The target is the PPIase FKBP-type domain of bovine peptidyl-prolyl cis-trans isomerase FKBP9.

Target sequence: GDFLRYHYNGTLLDGTFFDSSYSRNRTFDTYIGQGYVIPGIDEGLLGVCIGEKRRIVVPPHLGYGEEGRGNIPGSAVLVFDIHVIDFH

Starting nanobody, numbered sequentially along the chain: QVQLQESGGGLVQAGGSLRLSCAASGTILKYYSVGWYRQAPGKERELVAGISPRGRTDYADSVKGRFTISRDNAKNTVYLQMNSLKPEDTAVYYCAVERGPITRNADEYDYWGQGTQVTVSS

In silico complex, binder last:
């Protein structure tokens, strides 16, 4: 059961929004624990249950590092609010 | 290096059909969500249809019942069958590997093809 379907909201530590699956009205479906997503999410979603809501706080070294990405600044702590819809 | 190549666009009369193809190299599409997007002149790009790694499909309300997304894993290709085309379907259509902002590698984030034009005349 390492394939998840979930919704997420991503914010910086100060609450500034950077992304959401809700804004696309579509779940994010991916394999977990296999390096397809940032290490903080890969590790943070281990052991989730269907229907679970989980907050994952990702330090920069487990996220996008000193360089950042797009609207995510360098050395950012990321906060993900995850709602697990399904897994296989 | 990931490359996506769209094909199958063209000019068609309203009510007609087209089948778009998105062939990939440098990645294996069955492991990722793949989406078809479209952008008409002066409008923002919008998701038309998506297919998940395990085959769940989603459609924009404007195309439900008319468009069908599918994947041929042996050919590493995703298709968009477009039936009952309307002039408002006129746009450049792009395929994309959907990784989202939480994907690990920057060079694996949201790969897009070059686009294929679909023009539907009245």
């Amino acid at each position: 059961g390492d394939f998840l379907r979930y919704h997420y909201n991503g914010t910086l530590l100060d609450g500034t929004f950077f992304d959401s699956s809700y804004s696309r009205n579509r779940t994010f479906d991916t394999y977990i624990g296999q390096g397809y997503v940032i290490p903080g999410i890969d590790e943070g979603l281990l052991g989730v249950c269907i229907g679970e809501k989980r907050r994952i706080v990702v330090p920069p070294h487990l996220g996008y590092g000193e360089e950042g990405r797009g609207n995510i600044p360098g050395s950012a702590v990321l906060v993900f609010d995850i709602h697990v819809i399904d897994f296989h | 290096q990931v490359q996506l190549q769209e094909s199958g666009g063209g000019l068609v009369q309203a009510g007609g059909s087209l089948r778009l193809s998105c062939a990939a190299s440098g990645t294996i599409l069955k492991y990722y969500s793949v989406g078809w997007y479209r952008q008409a002149p002066g409008k923002e790009r919008e998701l038309v249809a998506g297919i998940s790694p395990r085959g769940r499909t989603d459609y924009a309300d404007s195309v439900k019942g008319r468009f069908t997304i599918s994947r041929d894993n042996a050919k590493n290709t995703v298709y968009l069958q477009m039936n009952s085309l309307k002039p408002e379907d006129t746009a450049v259509y792009y395929c994309a590997v959907e990784r989202g902002p939480i994907t690990r590698n920057a060079d694996e984030y949201d790969y897009w093809g070059q686009g294929t034009q679909v023009t539907v005349s009245s």

All structures and binding changes here were predicted by a model, not measured.

The first step changed the nanobody's Ile51 to Val in CDR2 and Tyr109 to Asp in CDR3, and predicted binding was essentially unchanged. Neither version could be placed reliably on the target, so the starting design remained the parent.

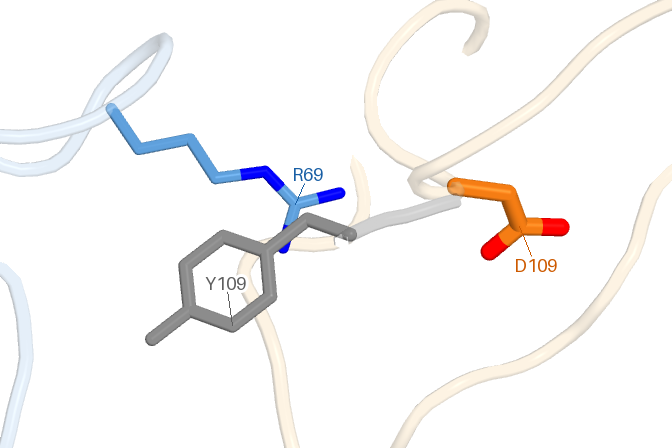
Tyr109 to Asp near target Arg69, with the old binder laid onto the new pose; old side chains are gray, new ones orange and target residues blue. The close-ups each come from a single predicted structure, whose polar contacts are dashed; only those that persist from model to model count as bonds in the text.

Ser52 to Asn, in CDR2, was expected to enhance affinity. The complex now had a credible pose, with Asn52 lying against target Phe3 and Asp29 and hydrogen-bonding to the latter. The longer amide side chain may have reached that carboxylate more easily than serine could. This variant became the parent.

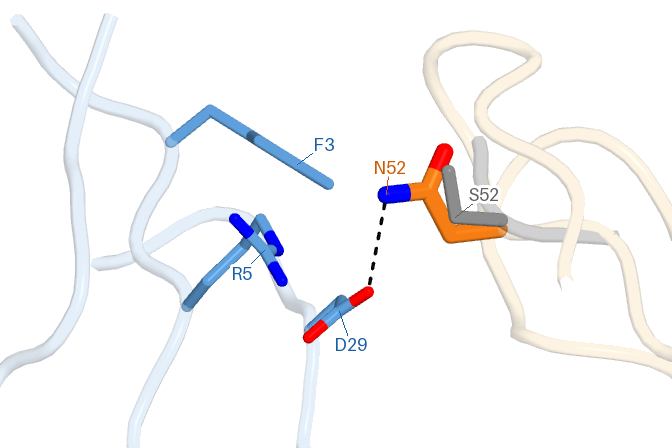
Ser52 to Asn, with target Phe3, Arg5 and Asp29.

Glu98 to Tyr and Ala106 to His, both in CDR3, made predicted binding much weaker and were discarded. Glu98 had formed salt bridges with target Arg24 and Arg26 and rested on Phe28, whereas Ala106 had only grazed Arg69. The variant had no dependable pose. Losing an acid between arginines was the likelier cause, though the edits were not separated.

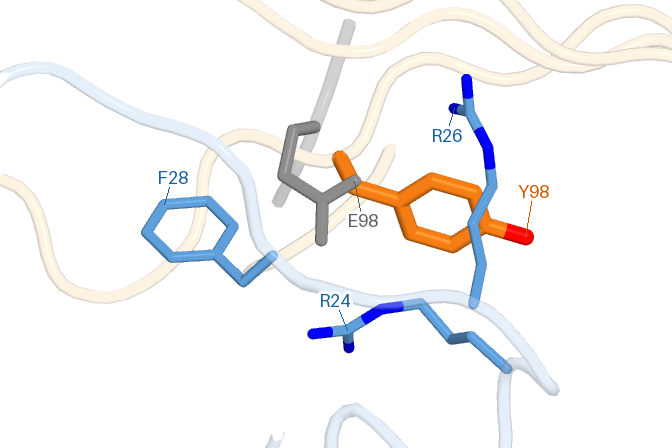
Glu98 to Tyr, with target Arg24, Arg26 and Phe28.

Pro101 to Tyr, in CDR3, was predicted to improve binding greatly and was kept. Proline had packed against target Phe18, Asp19, Tyr64 and Ile72, with a backbone hydrogen bond to Tyr64. Tyrosine preserved these, reached Gly70 and hydrogen-bonded to the backbone of Asn71. Its own backbone also bonded to Asp19, plausibly through the amide hydrogen that proline lacks. These gains apparently outweighed losses elsewhere, including the salt bridge from Glu98 to target Arg24.

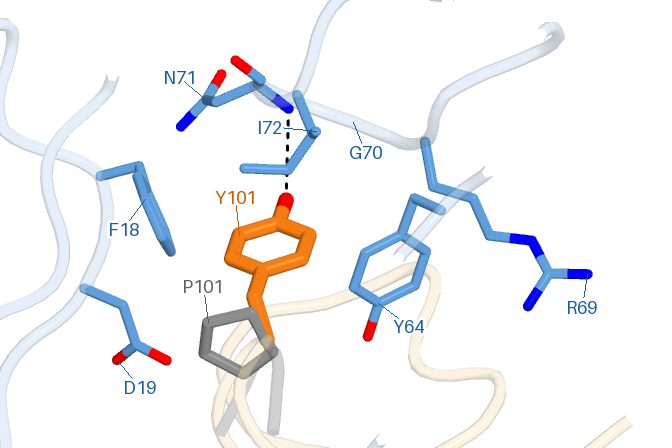
Pro101 to Tyr, with target Phe18, Asp19, Tyr64 and Arg69 through Ile72.

Asn52 to His was expected to hurt, so asparagine stayed. Histidine made the same hydrogen bond and packing with target Asp29, and the nanobody's Arg56 even gained bonds to target Thr27 and Asp29. The contacts did not explain the decline.

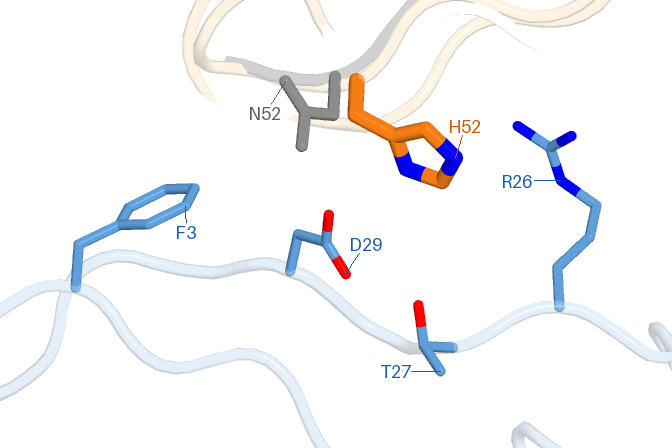
Asn52 to His, with target Phe3, Arg26, Thr27 and Asp29.

With Leu29 to Phe, in CDR1, predicted binding stayed about level, and the parent was retained. Neither side chain touched the target consistently. CDR3 gained a hydrogen bond to target Arg24 and lost those to Val37, Tyr64 and Arg69, with little net consequence.

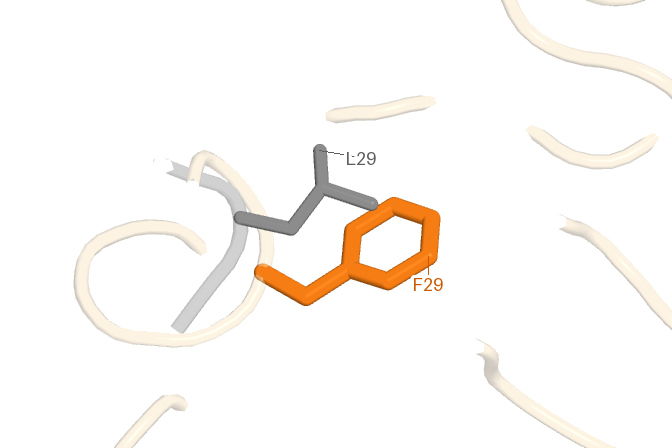
Leu29 to Phe, with no target residue close enough to draw.

The next step combined Val34 to Thr in CDR1 with Asp107 to Glu in CDR3, and predicted binding was stronger. Thr34 brushed target Arg26, where valine had made no steady contact. Asp107 had merely rested against target Arg69, but glutamate, one methylene longer, formed a salt bridge with it. The nanobody also picked up packing through Arg54 and Tyr109. Both edits were carried forward, their separate contributions unknown.

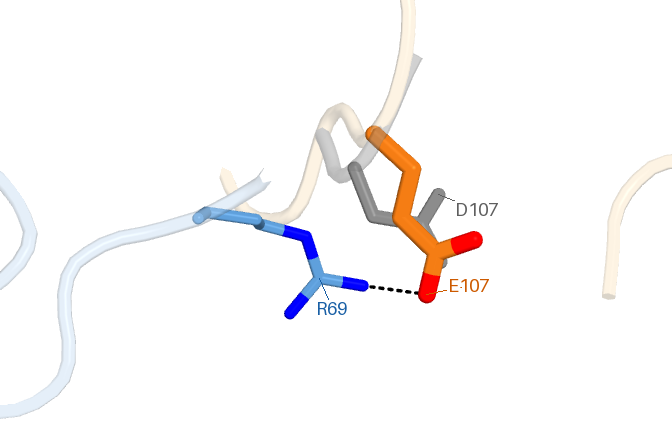
Asp107 to Glu, with target Arg69.

Arg99 to Leu together with Tyr101 to Trp, both in CDR3, was expected to enhance affinity, and the pair entered the parent. Position 99 stayed marginal, adding a light touch on target Tyr8 to those on Arg24 and Phe28. Trp101 kept the backbone bonds to target Asp19 and Tyr64, hydrogen-bonded to Asn71, and shifted its packing from Tyr64 and Asn71 toward Asp19 and Arg69. Glu107 meanwhile lost its close contact with that arginine. The broad indole seemed to suit this partly polar surface, although Leu99 may have shared the credit.

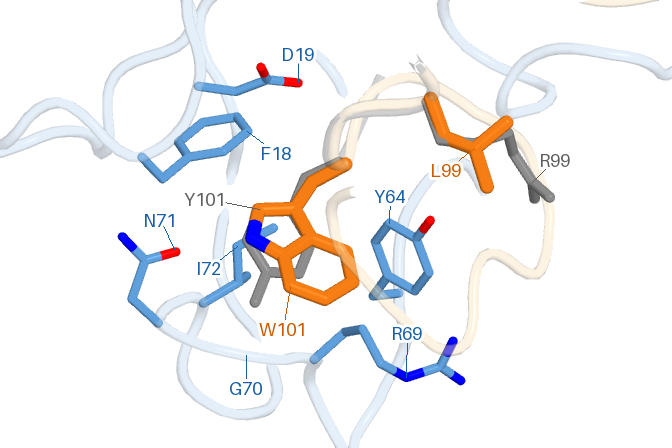
Tyr101 to Trp and Arg99 to Leu, with target Phe18, Asp19, Tyr64 and Arg69 through Ile72.

Ile102 to Tyr, in CDR3, was predicted to impair binding severely and was dropped. Isoleucine had sat in a hydrophobic pocket of target Tyr6, Tyr8, Phe28, Ile41 and Phe80, its backbone bonded to Asp19 and to the main chain of Ile38. With tyrosine the model found no convincing pose, suggesting that the pocket could not accommodate a long ring with a polar tip.

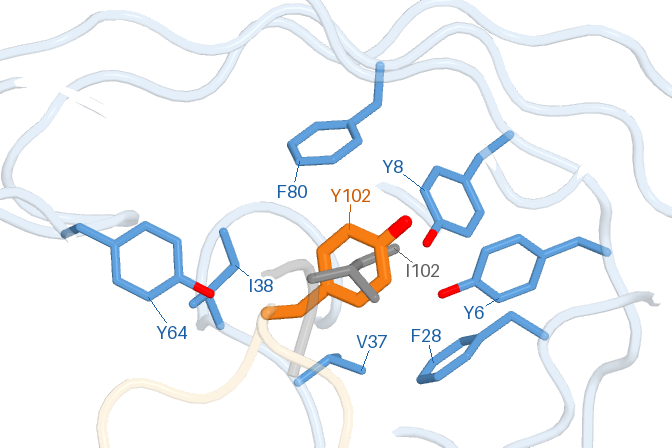
Ile102 to Tyr, with target Tyr6, Tyr8, Phe28, Val37, Ile38, Tyr64 and Phe80.

Ile102 to Leu also left predicted binding far weaker and was set aside. Leucine touched the same pocket residues, plus target Val37, and kept the bond to Ile38, but lost the one to Asp19. Since the two side chains are isomers, shape probably mattered more than hydrophobicity: moving the branch may have displaced the loop's backbone.

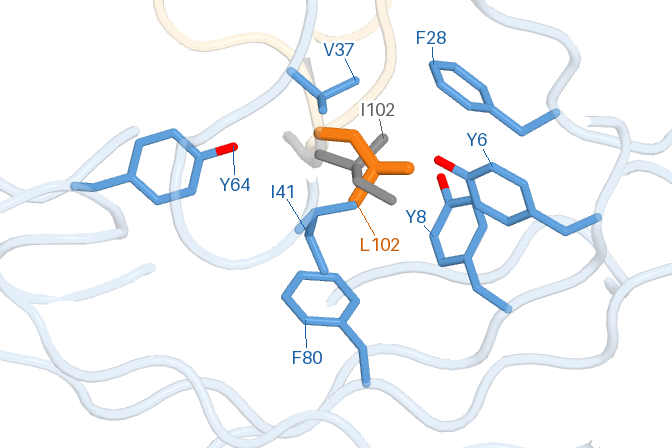
Ile102 to Leu, with target Tyr6, Tyr8, Phe28, Val37, Ile41, Tyr64 and Phe80.

Arg54 to Lys in CDR2, paired with Arg104 to Met in CDR3, was expected to reduce affinity sharply, and neither was kept. Lys54 still packed on target Phe3, but only leaned on target Tyr31, to which arginine had hydrogen-bonded. Arg104 had stretched across target Gly35, Val37, Ile38 and Pro39, with a main-chain bond to Tyr36; methionine retained only Pro39. That was the larger visible loss, though either edit could have contributed.

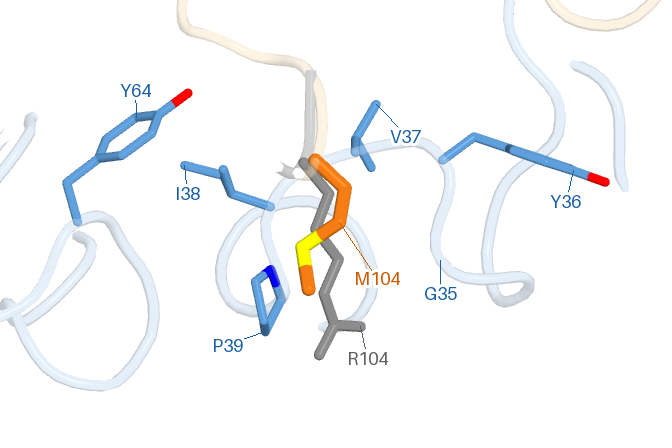
Arg104 to Met, with target Gly35 through Pro39 and Tyr64.

Predicted binding was much weaker after Arg56 to Lys in CDR2 and Gly100 to Ser in CDR3, so the parent stood. Arg56 had lain against target Arg5, a like-charge pairing that lysine would not relieve. Gly100 had skimmed target Tyr8, Asp19 and Arg24. No reliable pose remained, perhaps because the loop needed glycine's small size or backbone freedom there.

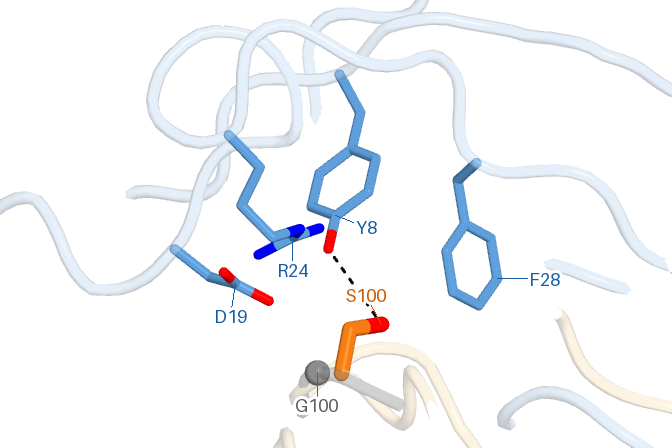
Gly100 to Ser, with target Tyr8, Asp19, Arg24 and Phe28.

Asp58 to Tyr in CDR2 with Glu107 to Trp in CDR3 was expected to hurt and was not adopted. Position 107 barely met target Arg69 with either residue. At position 58, a salt bridge to target Arg26 gave way to simple packing, making the lost charge pair the more plausible explanation.

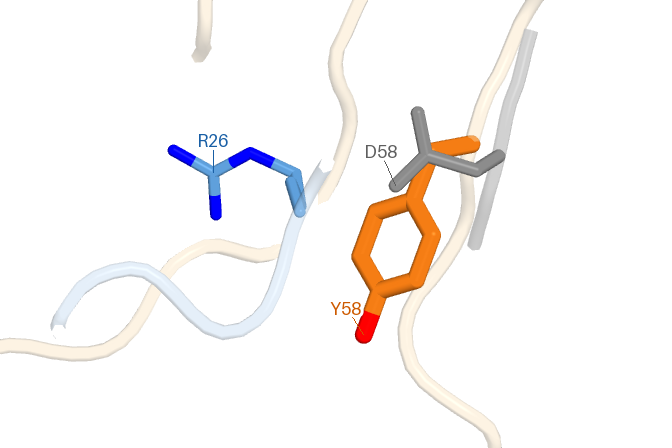
Asp58 to Tyr, with target Arg26.

Tyr109 to Asn was predicted to impair binding substantially, and tyrosine was retained. It had packed on target Asp19 and hydrogen-bonded to both that residue and the backbone of Ser20. Asparagine bonded to Asp19 and Arg24 but lost the packing and the Ser20 bond, while the nanobody's Ile102 lost its backbone bond to Asp19. The ring may have helped brace CDR3 against the target.

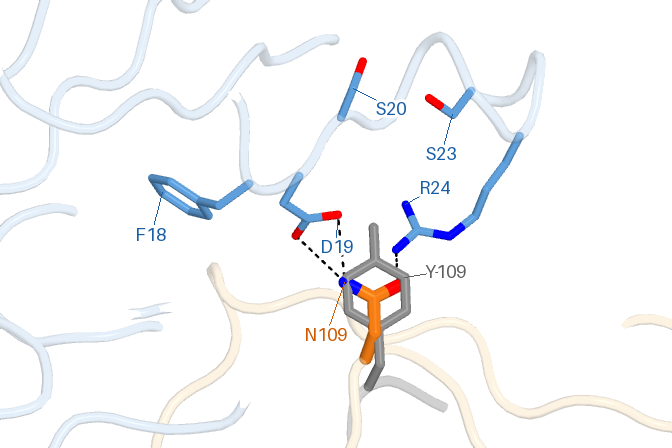
Tyr109 to Asn, with target Phe18, Asp19, Ser20, Ser23 and Arg24.

Arg56 to Leu with Ile102 to Val was expected to reduce affinity greatly, and both were discarded. Leu56 still packed on target Arg5, now without the like charge. The shorter Val102 touched target Val37 but lost Tyr6, Ile41 and the backbone bond to Asp19. The nanobody's Asp58 also lost its salt bridge, and Trp101 its bond to target Asn71. An underfilled pocket would fit the other results at position 102, but Leu56 could not be cleared.

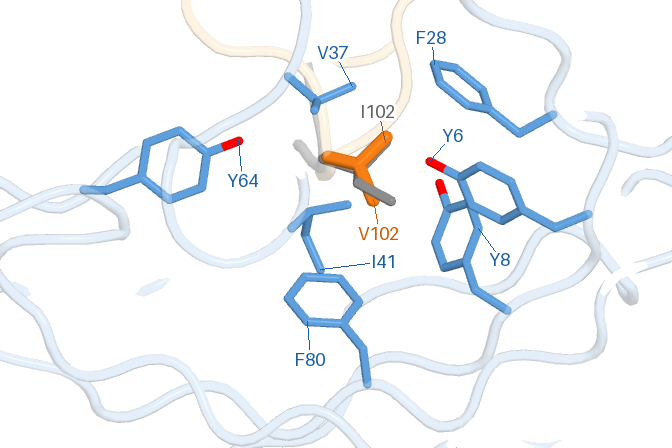
Ile102 to Val, with target Tyr6, Tyr8, Phe28, Val37, Ile41, Tyr64 and Phe80.

Pro53 to Ile in CDR2 and Gly100 to Pro in CDR3 gave far weaker predicted binding and were not carried forward. Pro53 had nestled against target Phe3, Asp29 and Tyr31, while Gly100 had made only glancing contacts. The variant could not be placed with confidence. Either edit might have distorted its loop, and position 100 was never changed alone.

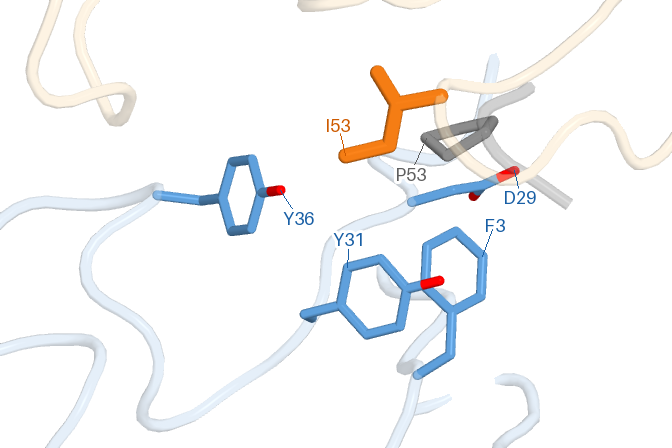
Pro53 to Ile, with target Phe3, Asp29, Tyr31 and Tyr36.

The best design carried Val34 to Thr, Ser52 to Asn, Arg99 to Leu, Pro101 to Trp (by way of Tyr) and Asp107 to Glu. Its interface was confidently modelled, and its predicted binding was far stronger than at the start.

Final sequence: QVQLQESGGGLVQAGGSLRLSCAASGTILKYYSTGWYRQAPGKERELVAGINPRGRTDYADSVKGRFTISRDNAKNTVYLQMNSLKPEDTAVYYCAVELGWITRNAEEYDYWGQGTQVTVSS

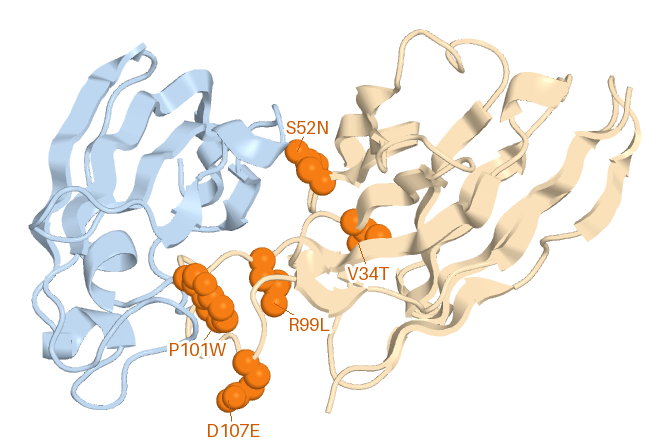
The final complex, with the target pale blue, the binder pale orange and side chains that differ from the start as orange spheres.

For this target, the predictions favored an interface centered on CDR3. They called for isoleucine at 102 in the aromatic pocket, a large hydrogen-bonding aromatic at 101 against target Phe18 and Arg69 through Ile72, and tyrosine at 109 beside target Asp19. In CDR2 they preferred asparagine at 52, facing target Asp29. Paired edits supported, less directly, keeping Arg104 along the target's Gly35 to Pro39 stretch, acids at 58 and 98 near target Arg26, and Pro53 and Arg54 against target Phe3 and Tyr31. The changes to avoid were reshaping the side chain at 102, even conservatively, shrinking Tyr109, and probably replacing Gly100 or trading those acids for aromatics.